Engineer: The target is an HTH iclR-type domain-containing protein from Sphingomonas, possibly just one domain of it: MLPKELFAEPGWDLLLELFVADSNGHRLTARDVSDRANIPPTVLSRWLIHLTEIGFIVGDGDGNLDDLLTLSGKALDSIESVMSKANDLREAVS

The starting design is a 92-residue minibinder: MDYKELLKEAMKETKDAFEEGLESYKETKSIEEFVEVIGKNIEGVDSELKEFIEAVAEFAKNLLEAAPEDTDDEDAIEFAVEFLEALFEAAA

Modelled complex:
């Protein structure tokens, strides 16, 4: 049984929710993420500032909860690069 | 070998390679040393696994830079690895 604390970090939940939504062709607001992941808005706002600074998300310039959040090309490329190398491993073993 | 089992072994090798890199980062606070130590640990590793480990290291580096100032560096790196493990589980 995995400890819930390992999966309750706000940055983790935020990125996962945005990635899953993007995979389904949907966009989420910061309010949507706060409600879905049960992240307090003040905690979420700090993570959004940091993730925006490194270029992982776009669309949150002032902390407006109703602005749509988008994973940046940098974030998508980073996650997809890992997934691509995972697939390369599978094909090399086949 | 099942793809899910292959990913578990690859992540295990990644965690092993990260241990010395994490210790170097704790002492130097240099993300560049983190990546360089990992590169040395995997010199003899197969090309595809090496590229996978390097991709995970780059993801961990980016997330470490985003973490709030009071985040333990070890916790941030473990978070990055566990995020990818959960994502692989959901994608498989």
């Amino acid at each position: 049984m995995l400890p819930k604390e390992l999966f309750a970090e706000p940055g983790w939940d935020l990125l996962l929710e945005l990635f899953v939504a993007d995979s389904n062709g949907h966009r989420l607001t910061a309010r949507d993420v706060s409600d879905r992941a049960n992240i307090p808005p003040t905690v979420l706002s700090r993570w959004l500032i940091h993730l925006t600074e490194i270029g992982f998300i776009v669309g949150d310039g002032d902390g407006n909860l109703d602005d749509l959040l988008t994973l940046s090309g940098k974030a998508l490329d980073s996650i997809e690069s890992v997934m691509s190398k995972a697939n390369d491993l599978r094909e090399a073993v086949s | 070998m099942d793809y899910k089992e292959l990913l578990k072994e690859a992540m295990k090798e990644t965690k092993d390679a990260f241990e010395e890199g994490l210790e170097s980062y704790k002492e130097t606070k240099s993300i560049e040393e983190f990546v360089e130590v990992i590169g040395k640990n995997i010199e003899g590793v197969d090309s595809e696994l090496k590229e996978f480990i390097e991709a995970v290291a780059e993801f961990a580096k980016n997330l470490l830079e985003a973490a709030p100032e009071d985040t333990d560096d070890e916790d941030a790196i473990e978070f990055a690895v566990e995020f990818l493990e959960a994502l692989f589980e959901a994608a498989a």

How does it sit?

Analyst: Mainly on its third and fourth helices. Binder Phe52, Ala55, Val56 and Phe88 lie along the target's C-terminal helix, while binder Phe83 and Leu87 cover a hydrophobic patch around target Trp12, Leu16 and Phe19. Every structure and binding outcome here is a computer prediction, with nothing measured.

Engineer: What do the binder substitutions Leu49→Val and Asp75→Leu do?

Analyst: They are predicted to improve binding, and this variant becomes the working design. In helix 4, Asp75 has no stable contact, whereas leucine reaches target Leu2. Val49, in helix 3, loosens its hold on target Leu89, which binder Tyr3 picks up. The new hydrophobic contact may help, though neither substitution is isolated.

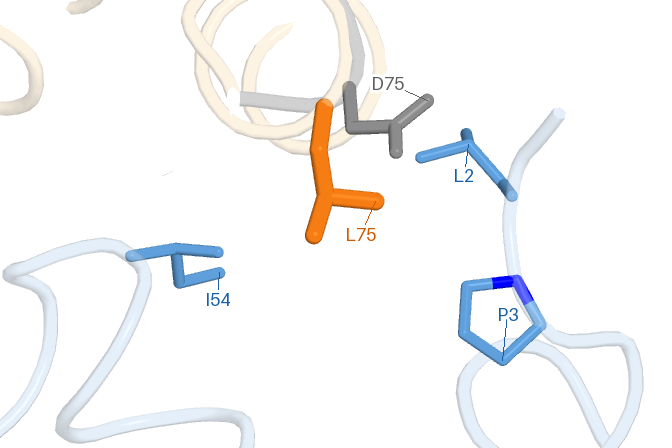
Asp75→Leu near target Leu2, Pro3 and Ile54, with the old side chain gray, the new one orange and target residues blue. In every panel, a dashed line is a polar contact in that particular model; only those that persist from model to model count as bonds in the text.

Engineer: And Tyr3→Ala, Glu48→Pro and Phe83→Met?

Analyst: That combination is expected to reduce affinity sharply, with no reliable pose. In the working design, Tyr3 rests on target Leu89 and Arg90, and Phe83 on target Trp12, Leu15, Phe56 and Ile79. Losing the Phe83 ring could loosen that patch, and proline could disturb helix 3.

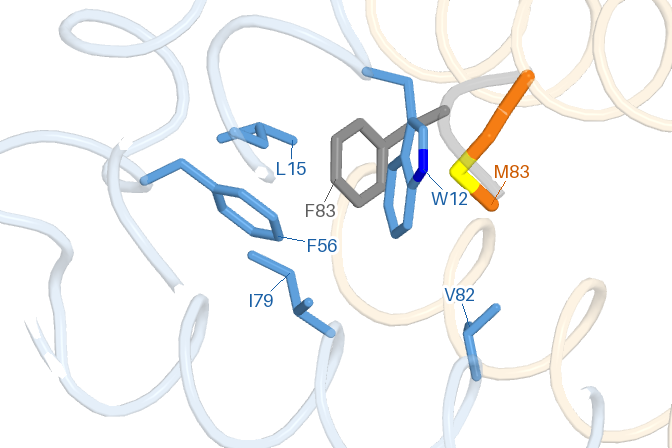
Phe83→Met among target Trp12, Leu15, Phe56 and Ile79.

Engineer: What about Glu51→Ala with Glu65→Phe, both in helix 3?

Analyst: These are expected to hurt badly, and the model cannot place the binder with confidence. Glu51 forms a salt bridge with target Lys85, and Glu65 with target Lys74. Neither replacement can pair with a positive charge, which may explain the loss.

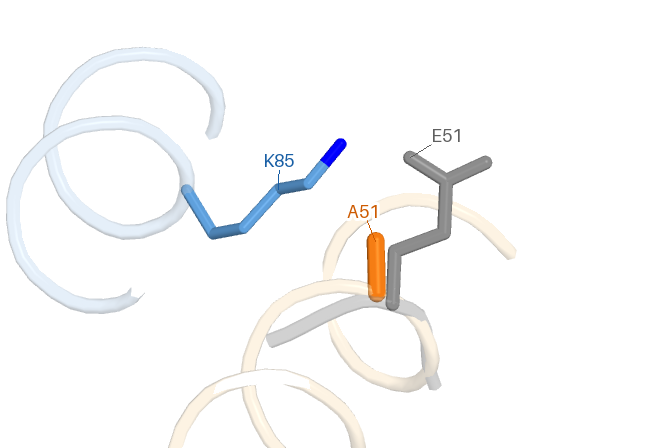
Glu51→Ala beside target Lys85.

Engineer: How do Glu82→Leu and Leu84→Tyr fare in helix 4?

Analyst: They are predicted to impair binding. Glu82 lies against target Phe7 and Trp12, and Leu84 against target Val82. Tyrosine may be too bulky there, but without a trustworthy pose that is a guess.

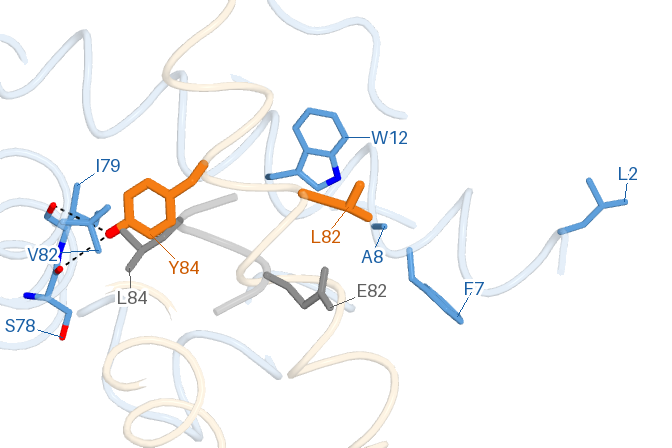
Glu82→Leu and Leu84→Tyr near target Phe7, Trp12 and Val82.

Engineer: Suppose Tyr3→Ala comes with Leu6→Thr and Phe59→Leu.

Analyst: Expected affinity is enhanced, and the working design takes all three. The pose shifts: Leu59, in helix 3, keeps target Phe56 and Ile79, gives up Ala75 and Ser78, and gains Trp12, which binder Ala60 also meets. Near the N-terminus, Ala3 retains only target Arg90 and Thr6 stays on target Leu89. The smaller residue at 59 may let the helix settle toward the tryptophan.

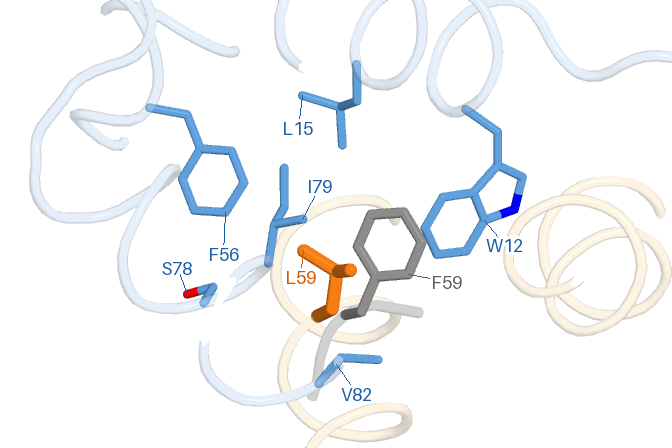
Phe59→Leu among target Trp12, Phe56, Ser78 and Ile79.

Engineer: What comes of Ala67→Val, Leu75→Ile and Phe79→Leu?

Analyst: A large drop in predicted affinity, with no dependable pose. Loop residue Ala67 sits against target Trp47, Leu75 grazes target Glu9, and Phe79 covers target Ala8 and Glu9. Branched valine might crowd the tryptophan, but the three effects cannot be separated.

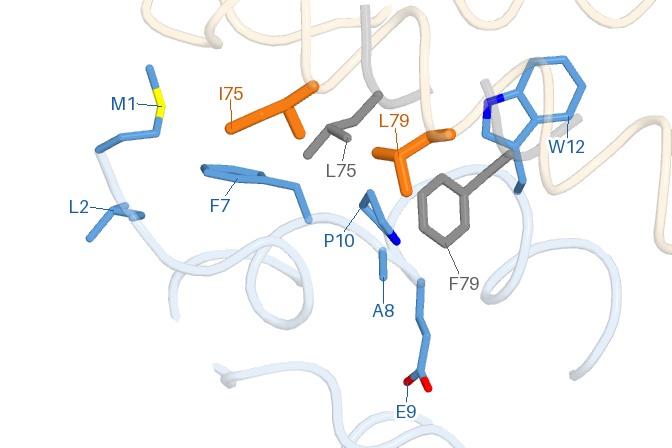
Phe79→Leu and Leu75→Ile near target Ala8, Glu9 and Trp12.

Engineer: And Leu59→Trp, Leu63→Trp and Ala86→Ile?

Analyst: Binding is predicted to be severely impaired, and no convincing complex emerges. Leu59 already fits against target Trp12, Phe56 and Ile79, and Leu63 against target Gly11, Trp12, Leu15 and Trp47. Two tryptophans probably overfill that space. Ala86 only brushes target Leu16.

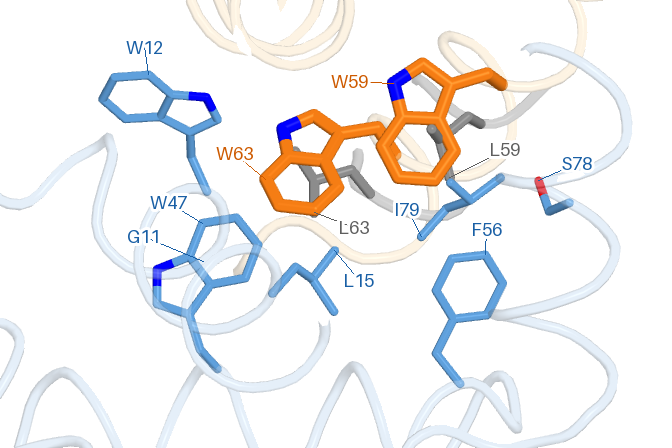
Leu59→Trp and Leu63→Trp around target Trp12, Leu15, Trp47 and Phe56.

Engineer: What happens with Leu7→Tyr, Ala55→Ser and Phe79→Tyr?

Analyst: They are expected to hurt considerably. In helix 1, Tyr7 keeps target Arg90 but loses Ala86, and in helix 4, Tyr79 keeps target Glu9 but loses Ala8. Ser55 adds target Lys85 to its Val82 contact, yet binder Leu63 leaves target Trp47 and binder Leu87 leaves target Ile79. The larger or more polar side chains seem to loosen the packing.

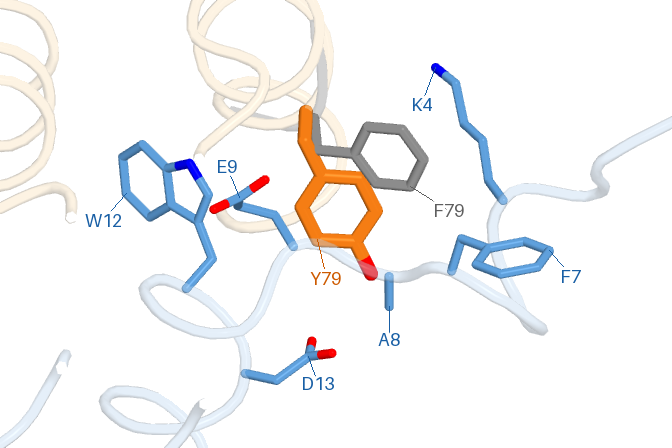
Phe79→Tyr near target Ala8, Glu9 and Trp12.

Engineer: How about Asp2→Leu, Phe79→Leu and Ala86→Ser?

Analyst: This set is expected to help, and it joins the working design. Leu2 skims target Val93 and Ser94, where aspartate had no lasting contact. Leu79 keeps only target Glu9, Ser86 still brushes target Leu16, and binder Pro68 gains target His50. These small changes do not clearly explain the gain, but Phe79→Leu is evidently tolerable in this company.

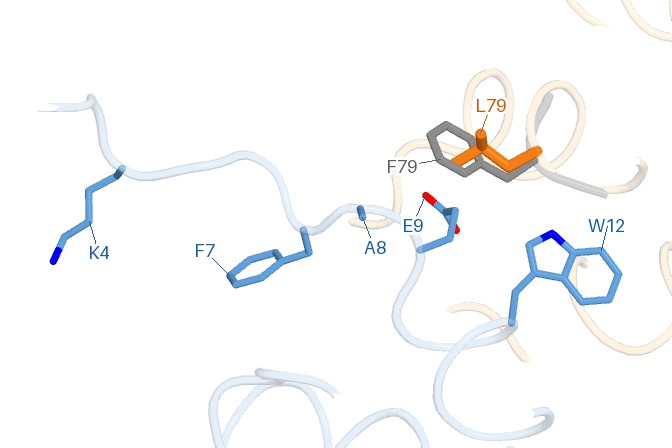
Phe79→Leu beside target Ala8, Glu9 and Trp12.

Engineer: What do Lys4→Ile, Phe52→Leu and Ala66→Pro give?

Analyst: Lower expected affinity, in a different pose. Ala66, in helix 3, makes a backbone hydrogen bond to target His50 and nestles against His50, Leu51 and Ile54; proline keeps only Ile54. Leu52 trades target Leu89 for Val82. Ile4 finds target Leu16 and Met83, where lysine had no steady partner, but that apparently does not compensate.

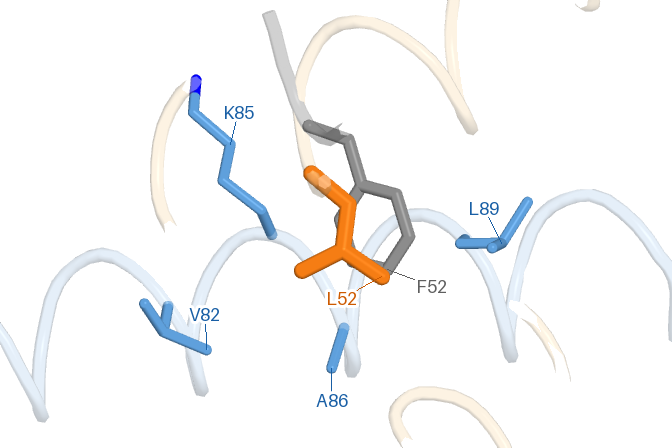
Phe52→Leu along target Val82, Lys85, Ala86 and Leu89.

Engineer: And Lys4→Ile and Ala66→Pro with Phe83→Met?

Analyst: The predicted impairment of binding is large. The pose shifts, Pro66 loses steady contact altogether, and Ile4 just grazes target Val93. Met83 holds target Trp12 but drops Leu16, perhaps because a flexible chain covers the patch less well than a flat ring.

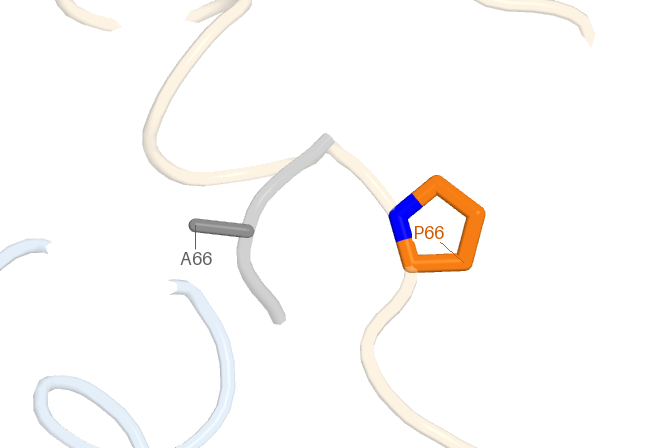
Ala66→Pro, with no target residue close enough to be drawn.

Engineer: What about Leu7→Phe and Asp72→Pro?

Analyst: Affinity is expected to fall steeply, and the binder's placement becomes uncertain. Leu7 fits among target Ala86, Leu89 and Arg90, where a ring may be too large, as the tyrosine variant also suggests. Asp72 has no regular target contact, though proline could reshape its loop.

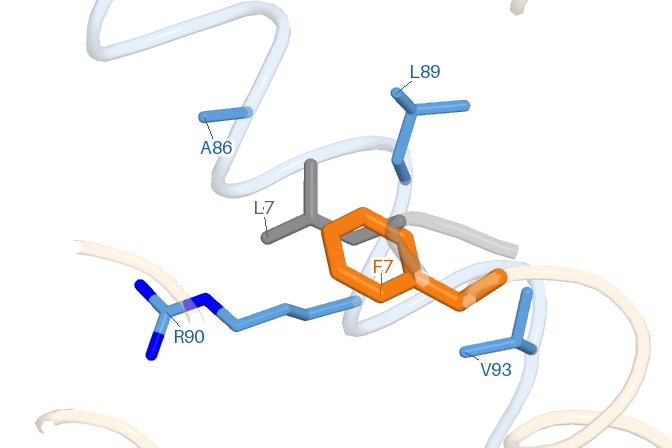
Leu7→Phe beside target Ala86, Leu89, Arg90 and Val93.

Engineer: How does Lys61→Glu do alongside Ala66→Pro?

Analyst: The pair is expected to hurt greatly, leaving no credible pose. Lys61 has no stable partner on the target, so suspicion falls on proline, which can distort helix 3 and its hydrogen bond to target His50. Every variant with Pro66 fares worse, though it never comes alone.

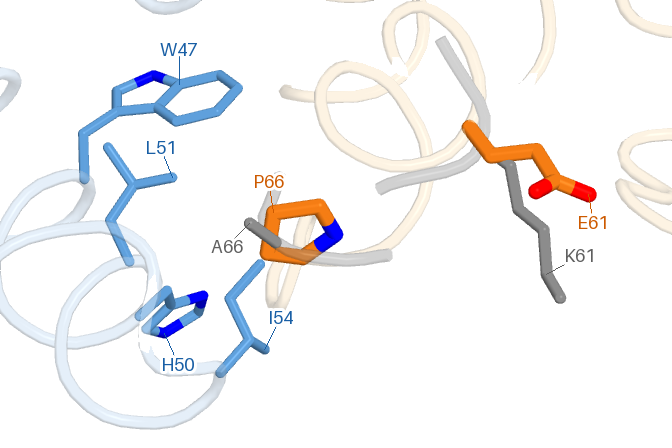
Ala66→Pro and Lys61→Glu, with target Trp47, His50, Leu51 and Ile54.

Engineer: And Ala10→Phe, Val49→Ala and Asp70→Val?

Analyst: They are predicted to impair binding heavily, and the model settles on no firm arrangement. Valine cannot replace the salt bridge from loop residue Asp70 to target Arg46. Ala10 and Val49 touch target Leu89 only lightly, so resizing them may matter more to the binder's own packing.

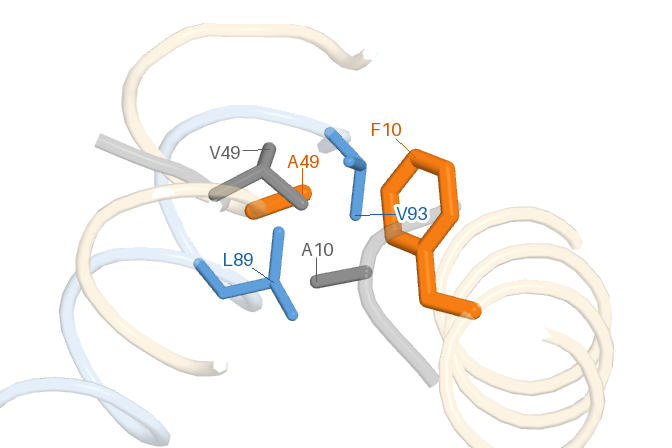
Ala10→Phe and Val49→Ala near target Leu89 and Val93.

Engineer: What do Lys4→Ile, Glu23→Lys and Leu87→Met do?

Analyst: Expected affinity is much reduced. Positions 4 and 23 make no steady target contact before or after. Leu87, in helix 4, spans target Leu16, Phe19, Ile79 and Met83, while methionine touches only Val82 and Met83. Binder Leu59 also slips off target Ile79. Leucine's branched shape probably suits this hollow better.

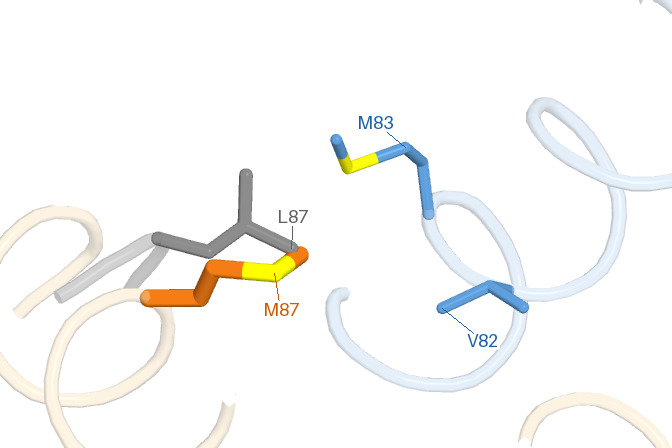
Leu87→Met beside target Val82 and Met83.

Engineer: And Leu87→Met with Asp46→Ser and Ala90→Ser?

Analyst: That is expected to hurt substantially, with no well-defined pose. Loop residue Asp46 makes no lasting target contact and Ala90 only skims target Val20, so disturbing Leu87's hydrophobic packing is again the likeliest cause.

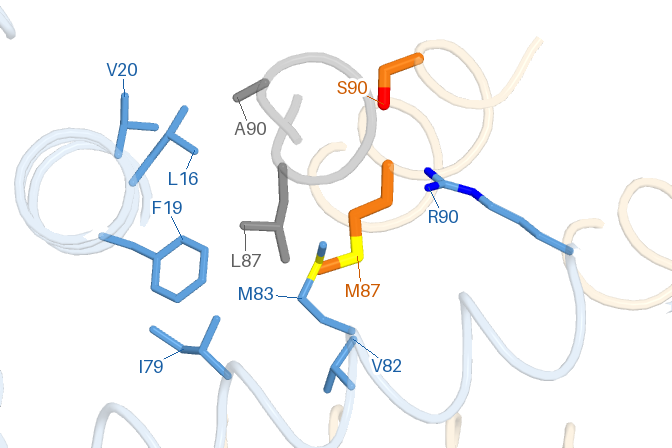
Leu87→Met and Ala90→Ser near target Leu16, Phe19, Val20 and Met83.

Engineer: Which design comes out best overall?

Analyst: The working design carrying Asp2→Leu, Tyr3→Ala, Leu6→Thr, Leu49→Val, Phe59→Leu, Asp75→Leu, Phe79→Leu and Ala86→Ser. It is predicted to bind far better than the start, with a confidently modelled interface.

Its sequence is: MLAKETLKEAMKETKDAFEEGLESYKETKSIEEFVEVIGKNIEGVDSEVKEFIEAVAELAKNLLEAAPEDTDDELAIELAVEFLESLFEAAA

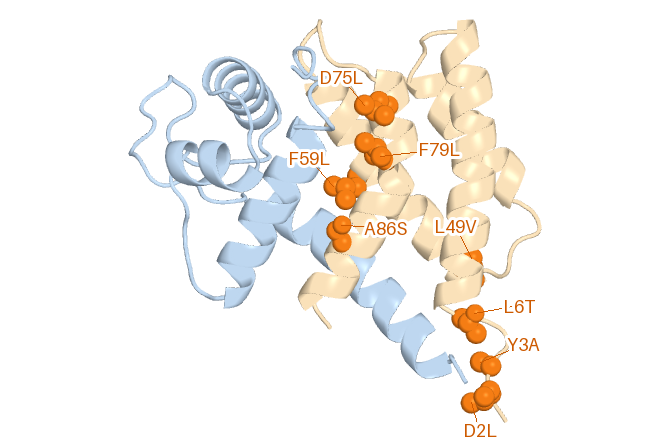
The whole final complex, with the target pale blue, the binder pale orange and side chains that differ from the start as orange spheres.

Engineer: So what does this target want from a binder?

Analyst: The predictions favor closely fitted hydrophobic side chains. Binder Leu59, Leu63 and Phe83 surround target Trp12, and binder Leu87 fills the hollow by target Leu16, Phe19, Ile79 and Met83. Binder Leu7, Phe52 and Phe88 hold the target's C-terminal helix from Val82 to Arg90.

At the edge, they favor small residues at binder positions 66 and 67, against target His50 and Trp47, and acidic ones at 70 and 51, near target Arg46 and Lys85.

They argue against rings at binder position 7, tryptophans at 59 and 63, methionine at 83 or 87, proline at 66, and removing salt bridges. Because substitutions always come in groups, each preference is an inference, best supported where it recurs with different partners.